# Fitting a nanobody to a cyclophilin-like domain

How do you cover greasy side chains when they sit among charged ones? This site on a cyclophilin-like domain-containing protein mixes aromatic and aliphatic groups with acids, arginines and exposed backbone. A binder has to bury the former without stranding the latter away from water or a hydrogen-bonding partner.

The target sequence: MQRPALIPAAIPPAIRRLCTGAALVLLSGAAGAQAMPLKIRILVGEHTLHATLEDSAAARDFASLLPLSLVLEDYAATEKIAMLPRRLDVSAAPRASTPQPGDVSYYAPWGNLALFHKPFERSPGLVRLGRIEGGVAWLRQPGKLAVRLEAVPAAVP

The starting nanobody: QVQLQESGGGLVQAGGSLRLSCAASGRTSSISYWGWFRQAPGKEREFVTAISGSGGSTNYADSVKGRFTISRDNAKNTAYLQMNSLKPEDTAVYYCAGLYRKSSGSRNYEQYWGQGTQVTVSS

Co-folded model of the target and the binder:
């Protein structure tokens, strides 16, 4: 019975594992390059906010619209909203989400962006795209707010 | 309580035009968006177009861009859908919808829907 004498001879010590693992790691590494978080700027008057988008199809589709100039309007005491110029592909997104302050979200039924500055109840059709970094206090000022959204170029050393 | 009433639907030949109207009545507060949606037989309701209540912002489904135009008349509390170059695949029940602003502390979005108006495009 020719057992596993092939295994000891066919498997080089550490290099054999590294070669197999390296080939898979290299392929995974190439695919993983597309998974880096996307950053955006939110320009409001003289203020600049940053947000980090999720690694999701909906968030990448949103990023493909940038740059955008929008007029945010109050909807409830929890969020500012603005219509996007087209609908996003949310076919792979969860069916609902529970907003938290700082969420950058998309409301699929109406195709609007929603920037949350207070928590709200779980909302069907609400898709989180990312999060604002830092504070959101100036989003709480009542009334219309003109903003510009821009993709932040990939890190330049 | 907000009520929305569509009118202007009907039968039209391919390449023709129709203009839909949606009149809002009843207790109305600040409207955020006017919208048109449609539902073809055997399909789910789909977004067609929306316009902001303040004006200036519109959004169209790809399938209707360049052919359909949404507008509104604040004095009449009415929204319109001009449909040009109609195709058989535009055949559907068209619904007017309104997204209204809520007072603080409410749940998500306050939406009102019309009863729908049939649009049939024959070849």
């Amino acid at each position: 019975m020719q057992r596993p004498a092939l295994i000891p001879a066919a498997i080089p010590p550490a290099i054999r594992r590294l070669c197999t693992g390296a080939a898979l790691v290299l392929l995974s590494g190439a695919a993983g390059a597309q998974a880096m978080p996307l950053k955006i700027r939110i320009l409001v008057g003289e203020h600049t906010l940053h947000a980090t988008l999720e690694d999701s199809a909906a968030a990448r589709d949103f990023a493909s619209l940038l740059p955008l100039s929008l007029v945010l309007e109050d909807y409830a005491a929890t969020e500012k909203i603005a219509m996007l110029p087209r609908r996003l592909d949310v076919s792979a997104a969860p069916r609902a989400s529970t907003p938290q302050p700082g969420d950058v979200s998309y409301y699929a039924p109406w195709g609007n962006l929603a920037l949350f500055h207070k928590p709200f109840e779980r909302s069907p059709g609400l898709v989180r795209l990312g999060r604002i970094e830092g504070g959101v206090a100036w989003l709480r000022q009542p009334g219309k707010l003109a903003v510009r959204l821009e993709a932040v170029p990939a890190a330049v050393p | 309580q907000v009520q929305l009433q569509e009118s202007g639907g009907g039968l039209v030949q391919a390449g023709g035009s129709l203009r839909l109207s949606c009149a809002a009545s009843g207790r109305t507060s600040s409207i955020s968006y006017w919208g048109w949606f449609r539902q073809a037989p055997g399909k789910e309701r789909e977004f067609v177009t929306a316009i902001s209540g303040s004006g200036g912002s519109t959004n169209y489904a790809d399938s209707v861009k360049g052919r359909f135009t949404i507008s509104r008349d604040n004095a009449k509390n009415t929204a319109y859908l001009q449909m040009n170059s109609l195709k058989p695949e535009d055949t559907a029940v068209y619904y007017c919808a309104g997204l209204y602003r809520k007072s603080s502390g409410s749940r998500n979005y306050e939406q009102y829907w019309g009863q729908g108006t049939q649009v049939t495009v024959s070849s």

All structures and outcomes here come from computing and comparing predicted interfaces, not from measurement. Residues are numbered sequentially along each chain, without an antibody scheme.

At the outset, all three binding loops (CDR1, CDR2 and CDR3) touch the target, as does some framework. Each candidate is made from, and compared with, the best design so far, called the template. Its changes carry forward only if it becomes the new template.

Candidate 1. Changing Tyr100 to Asn in CDR3 gives a poorer predicted binder. The backbone at this position loses its hydrogen bond to target Tyr75, although binder Ser32 now rests against that residue. Asparagine has the same backbone groups, so the side chain may matter indirectly, through how this particular loop sits.

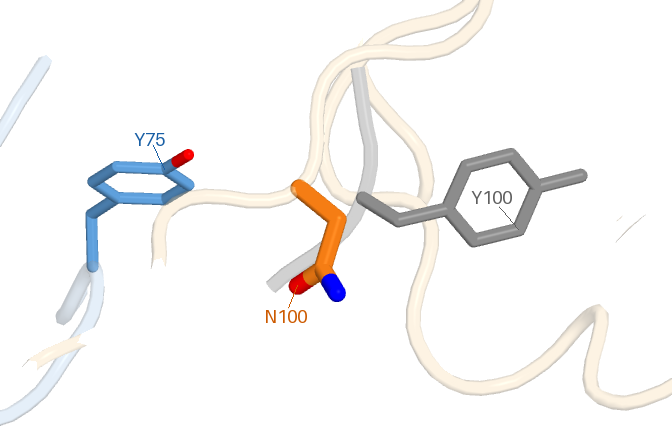
Tyr100 to Asn, with the old side chain in gray, the new one in orange and target Tyr75 in blue. Here and below, any dashes link polar atoms that lie close in one sampled model; some don't hold up in repeat predictions, and the text doesn't count them.

Candidate 2. Gly35 to Met in CDR1 comes with Lys102 to Phe and Ser106 to Tyr in CDR3, and the result is far inferior by the score. In the template, Gly35 grazes target Trp110, Lys102 lies against target Tyr75, and Ser106 has no consistent partner. The candidate cannot be placed reliably. Added bulk is a plausible cause, but no single change can be blamed.

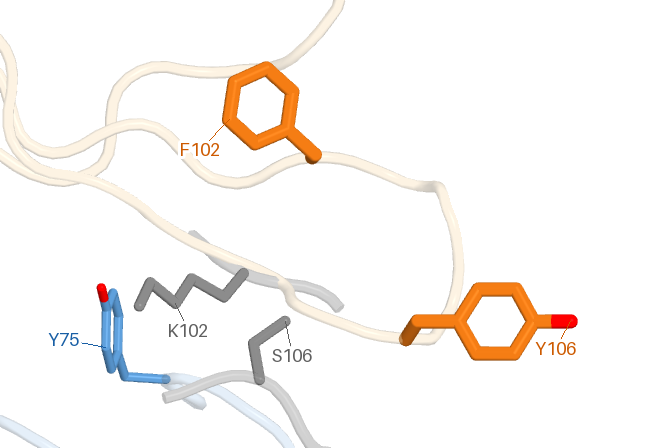
Ser106 to Tyr and Lys102 to Phe, overlaid on the template's pose, with target Tyr75.

Candidate 3. With Ala97 to Lys at the base of CDR3, the modelled interaction gets much weaker. Alanine's methyl group sits against target Trp110, while the lysine version has no dependable binding position. A long, charged side chain probably fits badly so close to the indole ring.

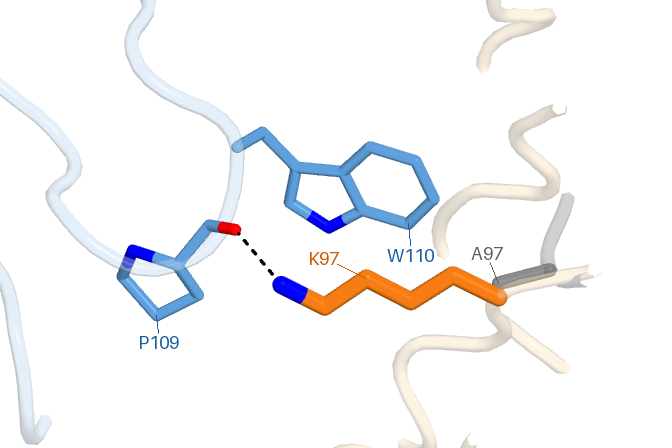
Ala97 to Lys, with target Pro109 and Trp110.

Candidate 4. Tyr33 to Phe in CDR1, plus Leu99 to Ile and Arg101 to Pro in CDR3, makes a far poorer predicted binder. Phe33 still meets target Ile81, Met83 and Trp110, but loses Asn112 and the hydrogen bond to the Met83 backbone. Pro101 gives up arginine's bond to the backbone of target Asp74, while Ile99 keeps leucine's partners. The missing hydrogen bonds are a likely cost, though their shares are unknown.

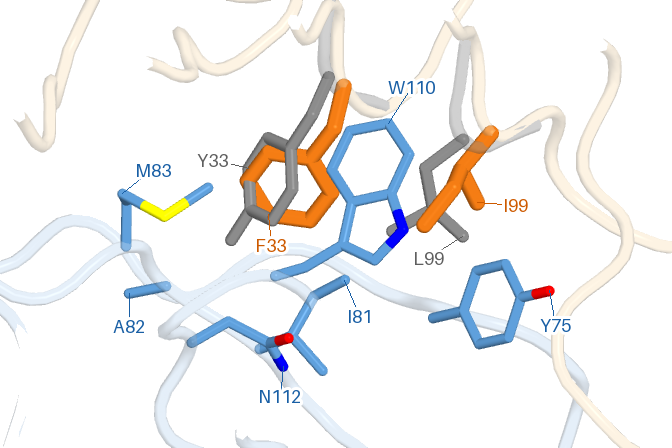
Tyr33 to Phe and Leu99 to Ile, with target Tyr75, Ile81, Met83, Trp110 and Asn112.

Candidate 5. Ser32 to Leu and Trp34 to Tyr, both in CDR1, give a better predicted binder. Serine only brushes target Tyr75 and Ile81, whereas leucine settles against Ile81. Position 34 stays at the fringe of target Trp110. The extra hydrophobic contact may explain the gain, but the changes are not tested apart. Both enter the template.

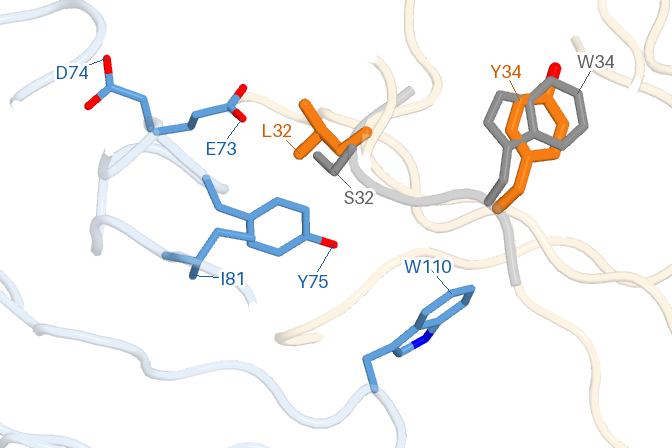
Ser32 to Leu and Trp34 to Tyr, with target Tyr75, Ile81 and Trp110.

Candidate 6. After Ser103 to Thr and Glu110 to Phe in CDR3, the modelled interaction is far weaker. The template's Ser103 skims target Ala76 and Ala77, and its Glu110 backbone hydrogen-bonds to target Tyr75. No trustworthy arrangement emerges for the candidate, so contacts cannot show the cause.

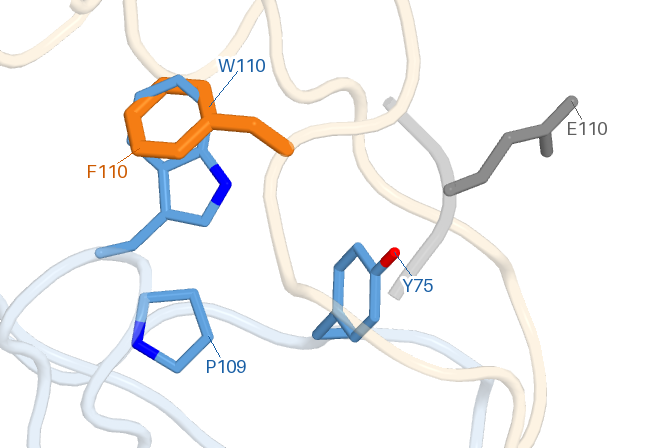
Glu110 to Phe, overlaid on the template's pose, with target Tyr75, Pro109 and Trp110.

Candidate 7. Pairing Asn59 to Phe in CDR2 with Tyr100 to Glu in CDR3 proves far inferior by the score. Asn59 touches target Met83 and Arg86 and hydrogen-bonds to the Leu84 backbone. Phenylalanine touches Met83 and Leu84 but forms no such bond. Binder Tyr33 also loses target Ile81, and binder Ser57 loses target Met83, suggesting that the ring disturbs its neighbors. Glu100 retains the backbone bond to target Tyr75.

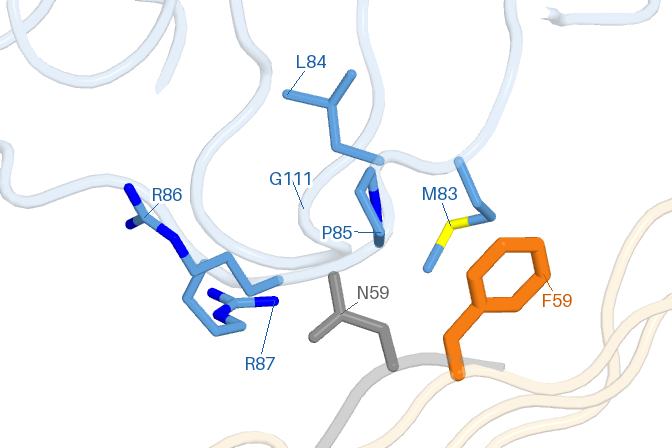
Asn59 to Phe, with target Met83, Leu84 and Arg86.

Candidate 8. One change in each loop, Leu32 to Lys, Ser52 to Phe and Tyr109 to Arg, yields a much poorer predicted binder. Position 32 moves from target Ile81 to Tyr75, and Phe52 gains contact with target Met83 and Asn112. Arg109 trades hydrogen bonds to target Glu79 and Asn112 for a salt bridge with Glu79. Meanwhile binder Tyr33 loses its bond to the target Met83 backbone, a disruption the new contacts may not repay.

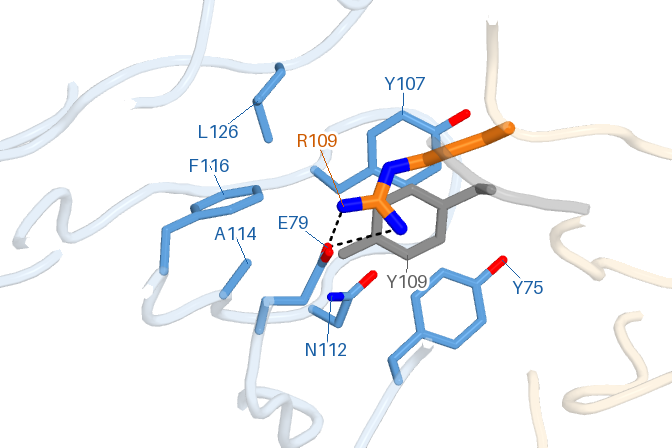
Tyr109 to Arg, with target Tyr75, Glu79, Tyr107 and Asn112.

Candidate 9. Tyr33 to Asp in CDR1 and Leu99 to Asn in CDR3 weaken the modelled interaction greatly. Both original residues lie against target Trp110, and between them they also cover target Tyr75, Ile81 and Met83. The candidate's placement is uncertain, presumably because short polar groups are poor cover for this hydrophobic patch.

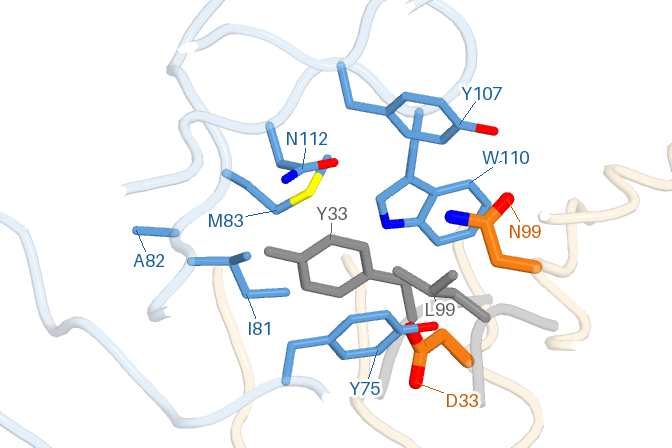
Tyr33 to Asp and Leu99 to Asn, with target Tyr75, Ile81, Met83 and Trp110.

Candidate 10. On its own, Asn59 to Phe is inferior by the score. This CDR2 position keeps target Met83 but loses Arg86 and the bond to the Leu84 backbone. Binder Tyr33 and Ser57 lose the same contacts as in candidate 7, so the phenylalanine alone is enough to unsettle them.

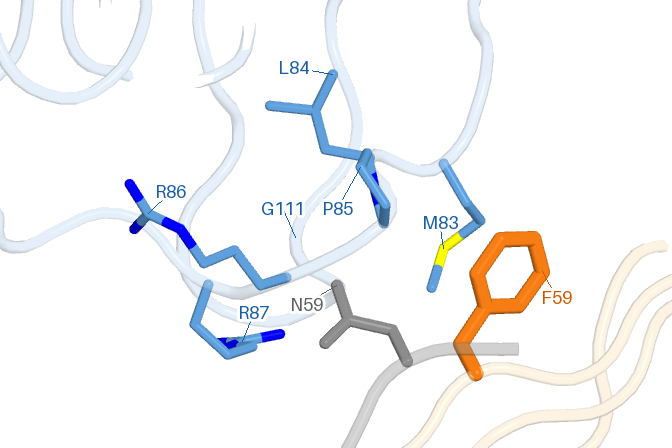
Asn59 to Phe, with target Met83 through Arg87.

Candidate 11. Tyr33 to Ile in CDR1 produces a poorer predicted binder. Isoleucine holds on to target Met83 and Trp110, but not to Ile81, Asn112 or the Met83 backbone bond. Binder Ala50 also parts from target Trp110. Hydrophobic character alone seems insufficient without tyrosine's reach and hydroxyl.

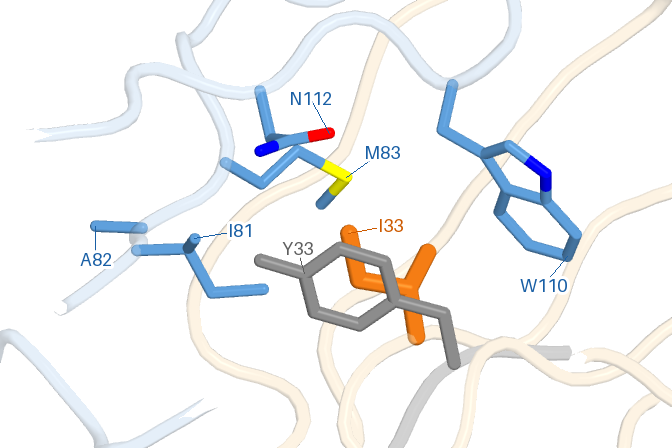
Tyr33 to Ile, with target Ile81, Met83, Trp110 and Asn112.

Candidate 12. With Gly35 to Trp in CDR1 and Ser103 to Val in CDR3, the modelled interaction becomes far weaker. The original residues make only glancing contacts, Gly35 with target Trp110 and Ser103 with target Ala76 and Ala77. As in candidate 2, the new complex is too uncertain to interpret. Position 35 may lack room for a large side chain, though neither candidate isolates it.

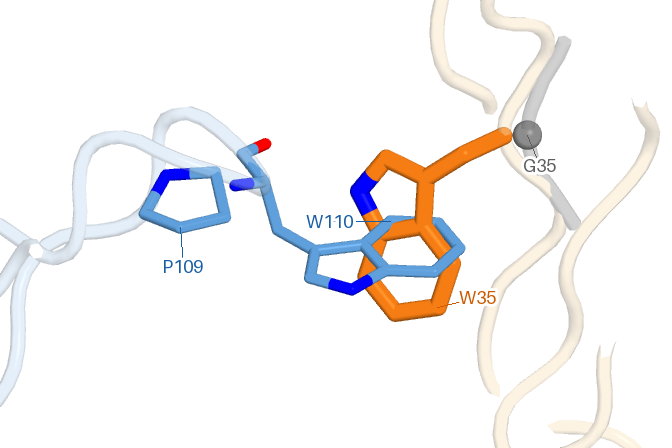
Gly35 to Trp, overlaid on the template's pose, with target Pro109 and Trp110.

Candidate 13. Lys102 to Pro in CDR3 makes the modelled interaction stronger. In the current template, lysine touches target Ala76 and shares a backbone hydrogen bond with it. Proline loses that bond but nestles against both target Tyr75 and Ala76, and binder Tyr109 gains target Phe120 and Ser123. Proline's constrained ring may favor a loop shape that fits this surface. The candidate becomes the template.

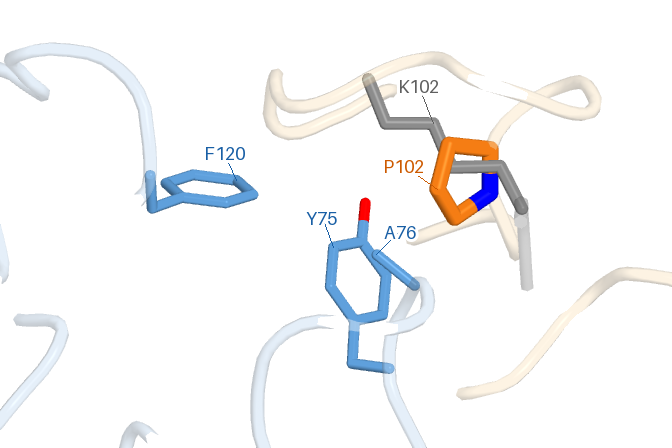
Lys102 to Pro, with target Tyr75, Ala76 and Phe120.

Candidate 14. Leu32 to Glu in CDR1 is far inferior by the score. Leucine leans on target Tyr75 in this template, while the glutamate version finds no convincing position. The change removes hydrophobic surface and puts an acid near target Glu73 and Asp74, so repulsion may contribute.

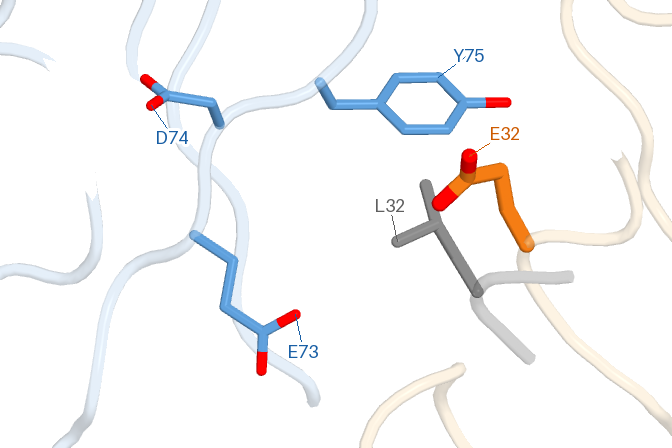
Leu32 to Glu, with target Glu73, Asp74 and Tyr75.

Candidate 15. Tyr109 to Arg in CDR3 leaves the modelled interaction essentially unchanged, and the template keeps tyrosine. Arginine preserves contact with target Tyr75, Tyr107 and Phe120, loses Ser123, and replaces the hydrogen bond to Glu79 with a salt bridge. The trade appears even, which suggests that candidate 8 suffers from its other changes or from their combination.

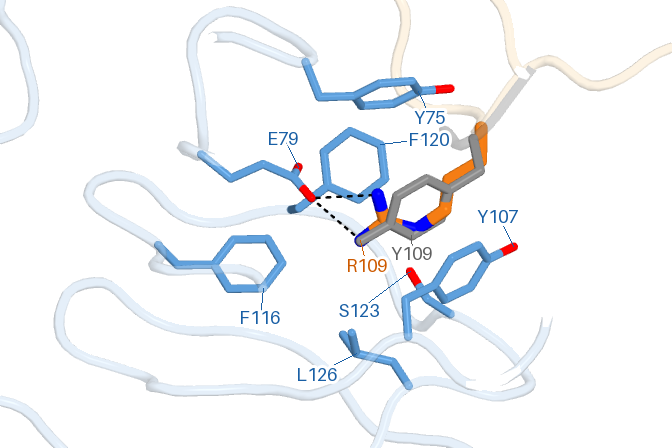
Tyr109 to Arg, with target Tyr75, Glu79, Tyr107 and Phe120.

Candidate 16. A much poorer predicted binder results when Leu32 to Gly in CDR1 joins Asn108 to Leu in CDR3. Glycine loses the contact with target Tyr75, and position 108 switches from target Glu121 to Phe116 and Phe120. The nanobody shifts: its Tyr33 loses the backbone bond to target Met83, and its Ser57 and Asn59 come away from target Met83 and Arg86, respectively. Either change could drive the movement.

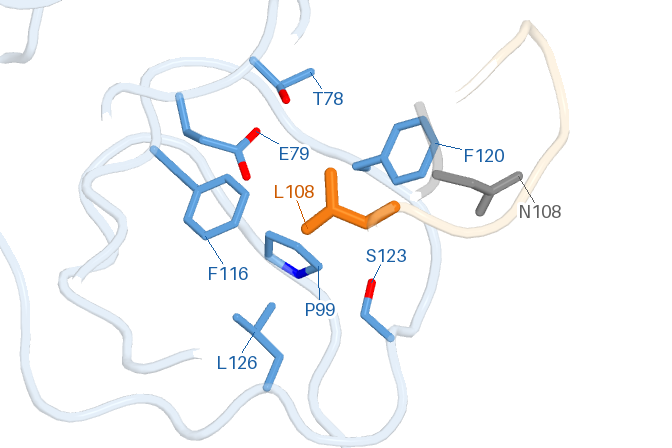
Asn108 to Leu, with target Phe116 and Phe120.

Candidate 17. Tyr33 to Ile in CDR1, together with Pro102 to Leu in CDR3, is far inferior by the score. Ile33 repeats the contact losses of candidate 11. Leu102 hardly reaches target Tyr75 and Ala76, and binder Tyr109 loses target Ser123. Loosening two parts of the interface probably compounds the cost.

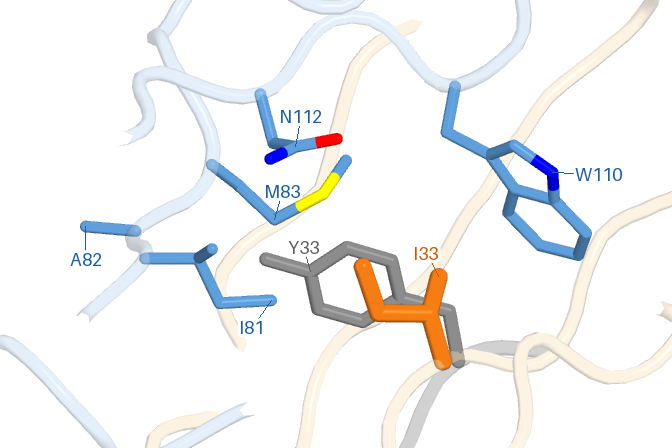
Tyr33 to Ile, with target Ile81, Met83, Trp110 and Asn112.

Candidate 18. Asn59 to Leu in CDR2, with Tyr100 to Asn and Asn108 to Ser in CDR3, is superior by the score and becomes the template. Leu59 gives up target Met83 and the Leu84 backbone bond, keeps Arg86, and adds Arg87 and Gly111. Asn100 retains the backbone bond to target Tyr75 that it loses in candidate 1. Ser108 stays against target Glu121, and binder Arg107 gains target Pro119. The new packing may outweigh the lost bond, but the credit belongs to the group.

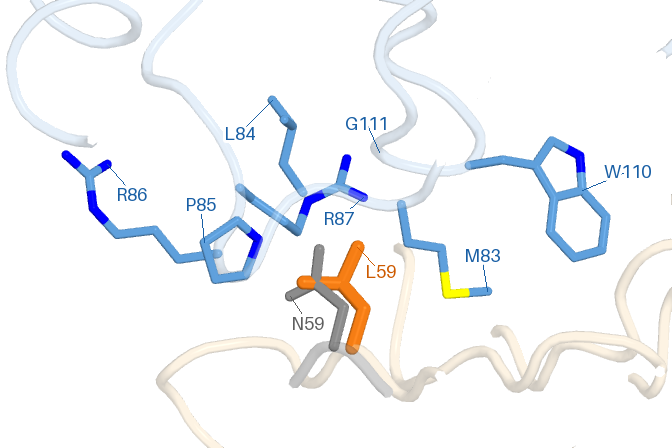
Asn59 to Leu, with target Met83, Arg86, Arg87 and Gly111.

Candidate 18 is the best design overall, a far better predicted binder than the starting nanobody, with a confidently modelled interface. It carries Ser32 to Leu, Trp34 to Tyr, Asn59 to Leu, Tyr100 to Asn, Lys102 to Pro and Asn108 to Ser.

Its sequence: QVQLQESGGGLVQAGGSLRLSCAASGRTSSILYYGWFRQAPGKEREFVTAISGSGGSTLYADSVKGRFTISRDNAKNTAYLQMNSLKPEDTAVYYCAGLNRPSSGSRSYEQYWGQGTQVTVSS

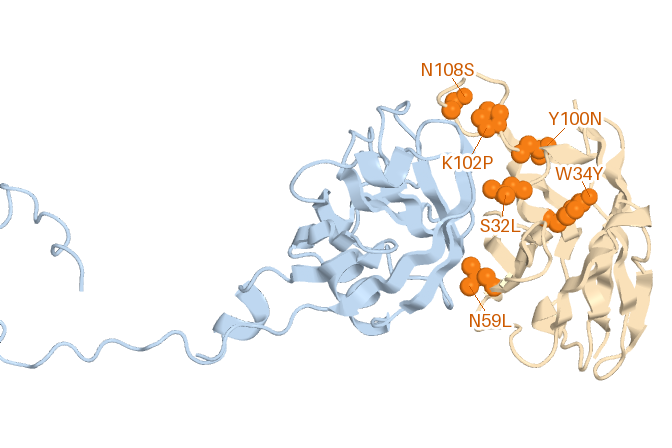
The whole final complex, with the target pale blue, the binder pale orange and side chains that differ from the start as orange spheres.

The predictions favor a binder that covers target Trp110, Tyr75, Ile81 and Met83 while satisfying the backbone beside them. Binder Tyr33 does both jobs, and no candidate that replaces it does as well. The binder's Phe37, Phe47, Ala50, Ala97, Leu99 and Gln111 complete a mostly hydrophobic setting for target Trp110, while its CDR3 backbone hydrogen-bonds to target Tyr75.

Around that center, the models favor leucine at binder position 32 and proline at 102. Position 109 accepts tyrosine or arginine, both able to lie against aromatic rings and offer a polar group to target Glu79. At binder position 59, asparagine is preferred to phenylalanine, and leucine works in the combination tried. Context matters at 100 too, where asparagine is unfavorable alone in the starting design yet belongs to the best one.

The predictions argue against glutamate at binder position 32, lysine at 97 and, less certainly because they come with other changes, bulk at 35 or a polar residue at 99. Above all, they favor new contacts that leave the packing and hydrogen bond of binder Tyr33 intact.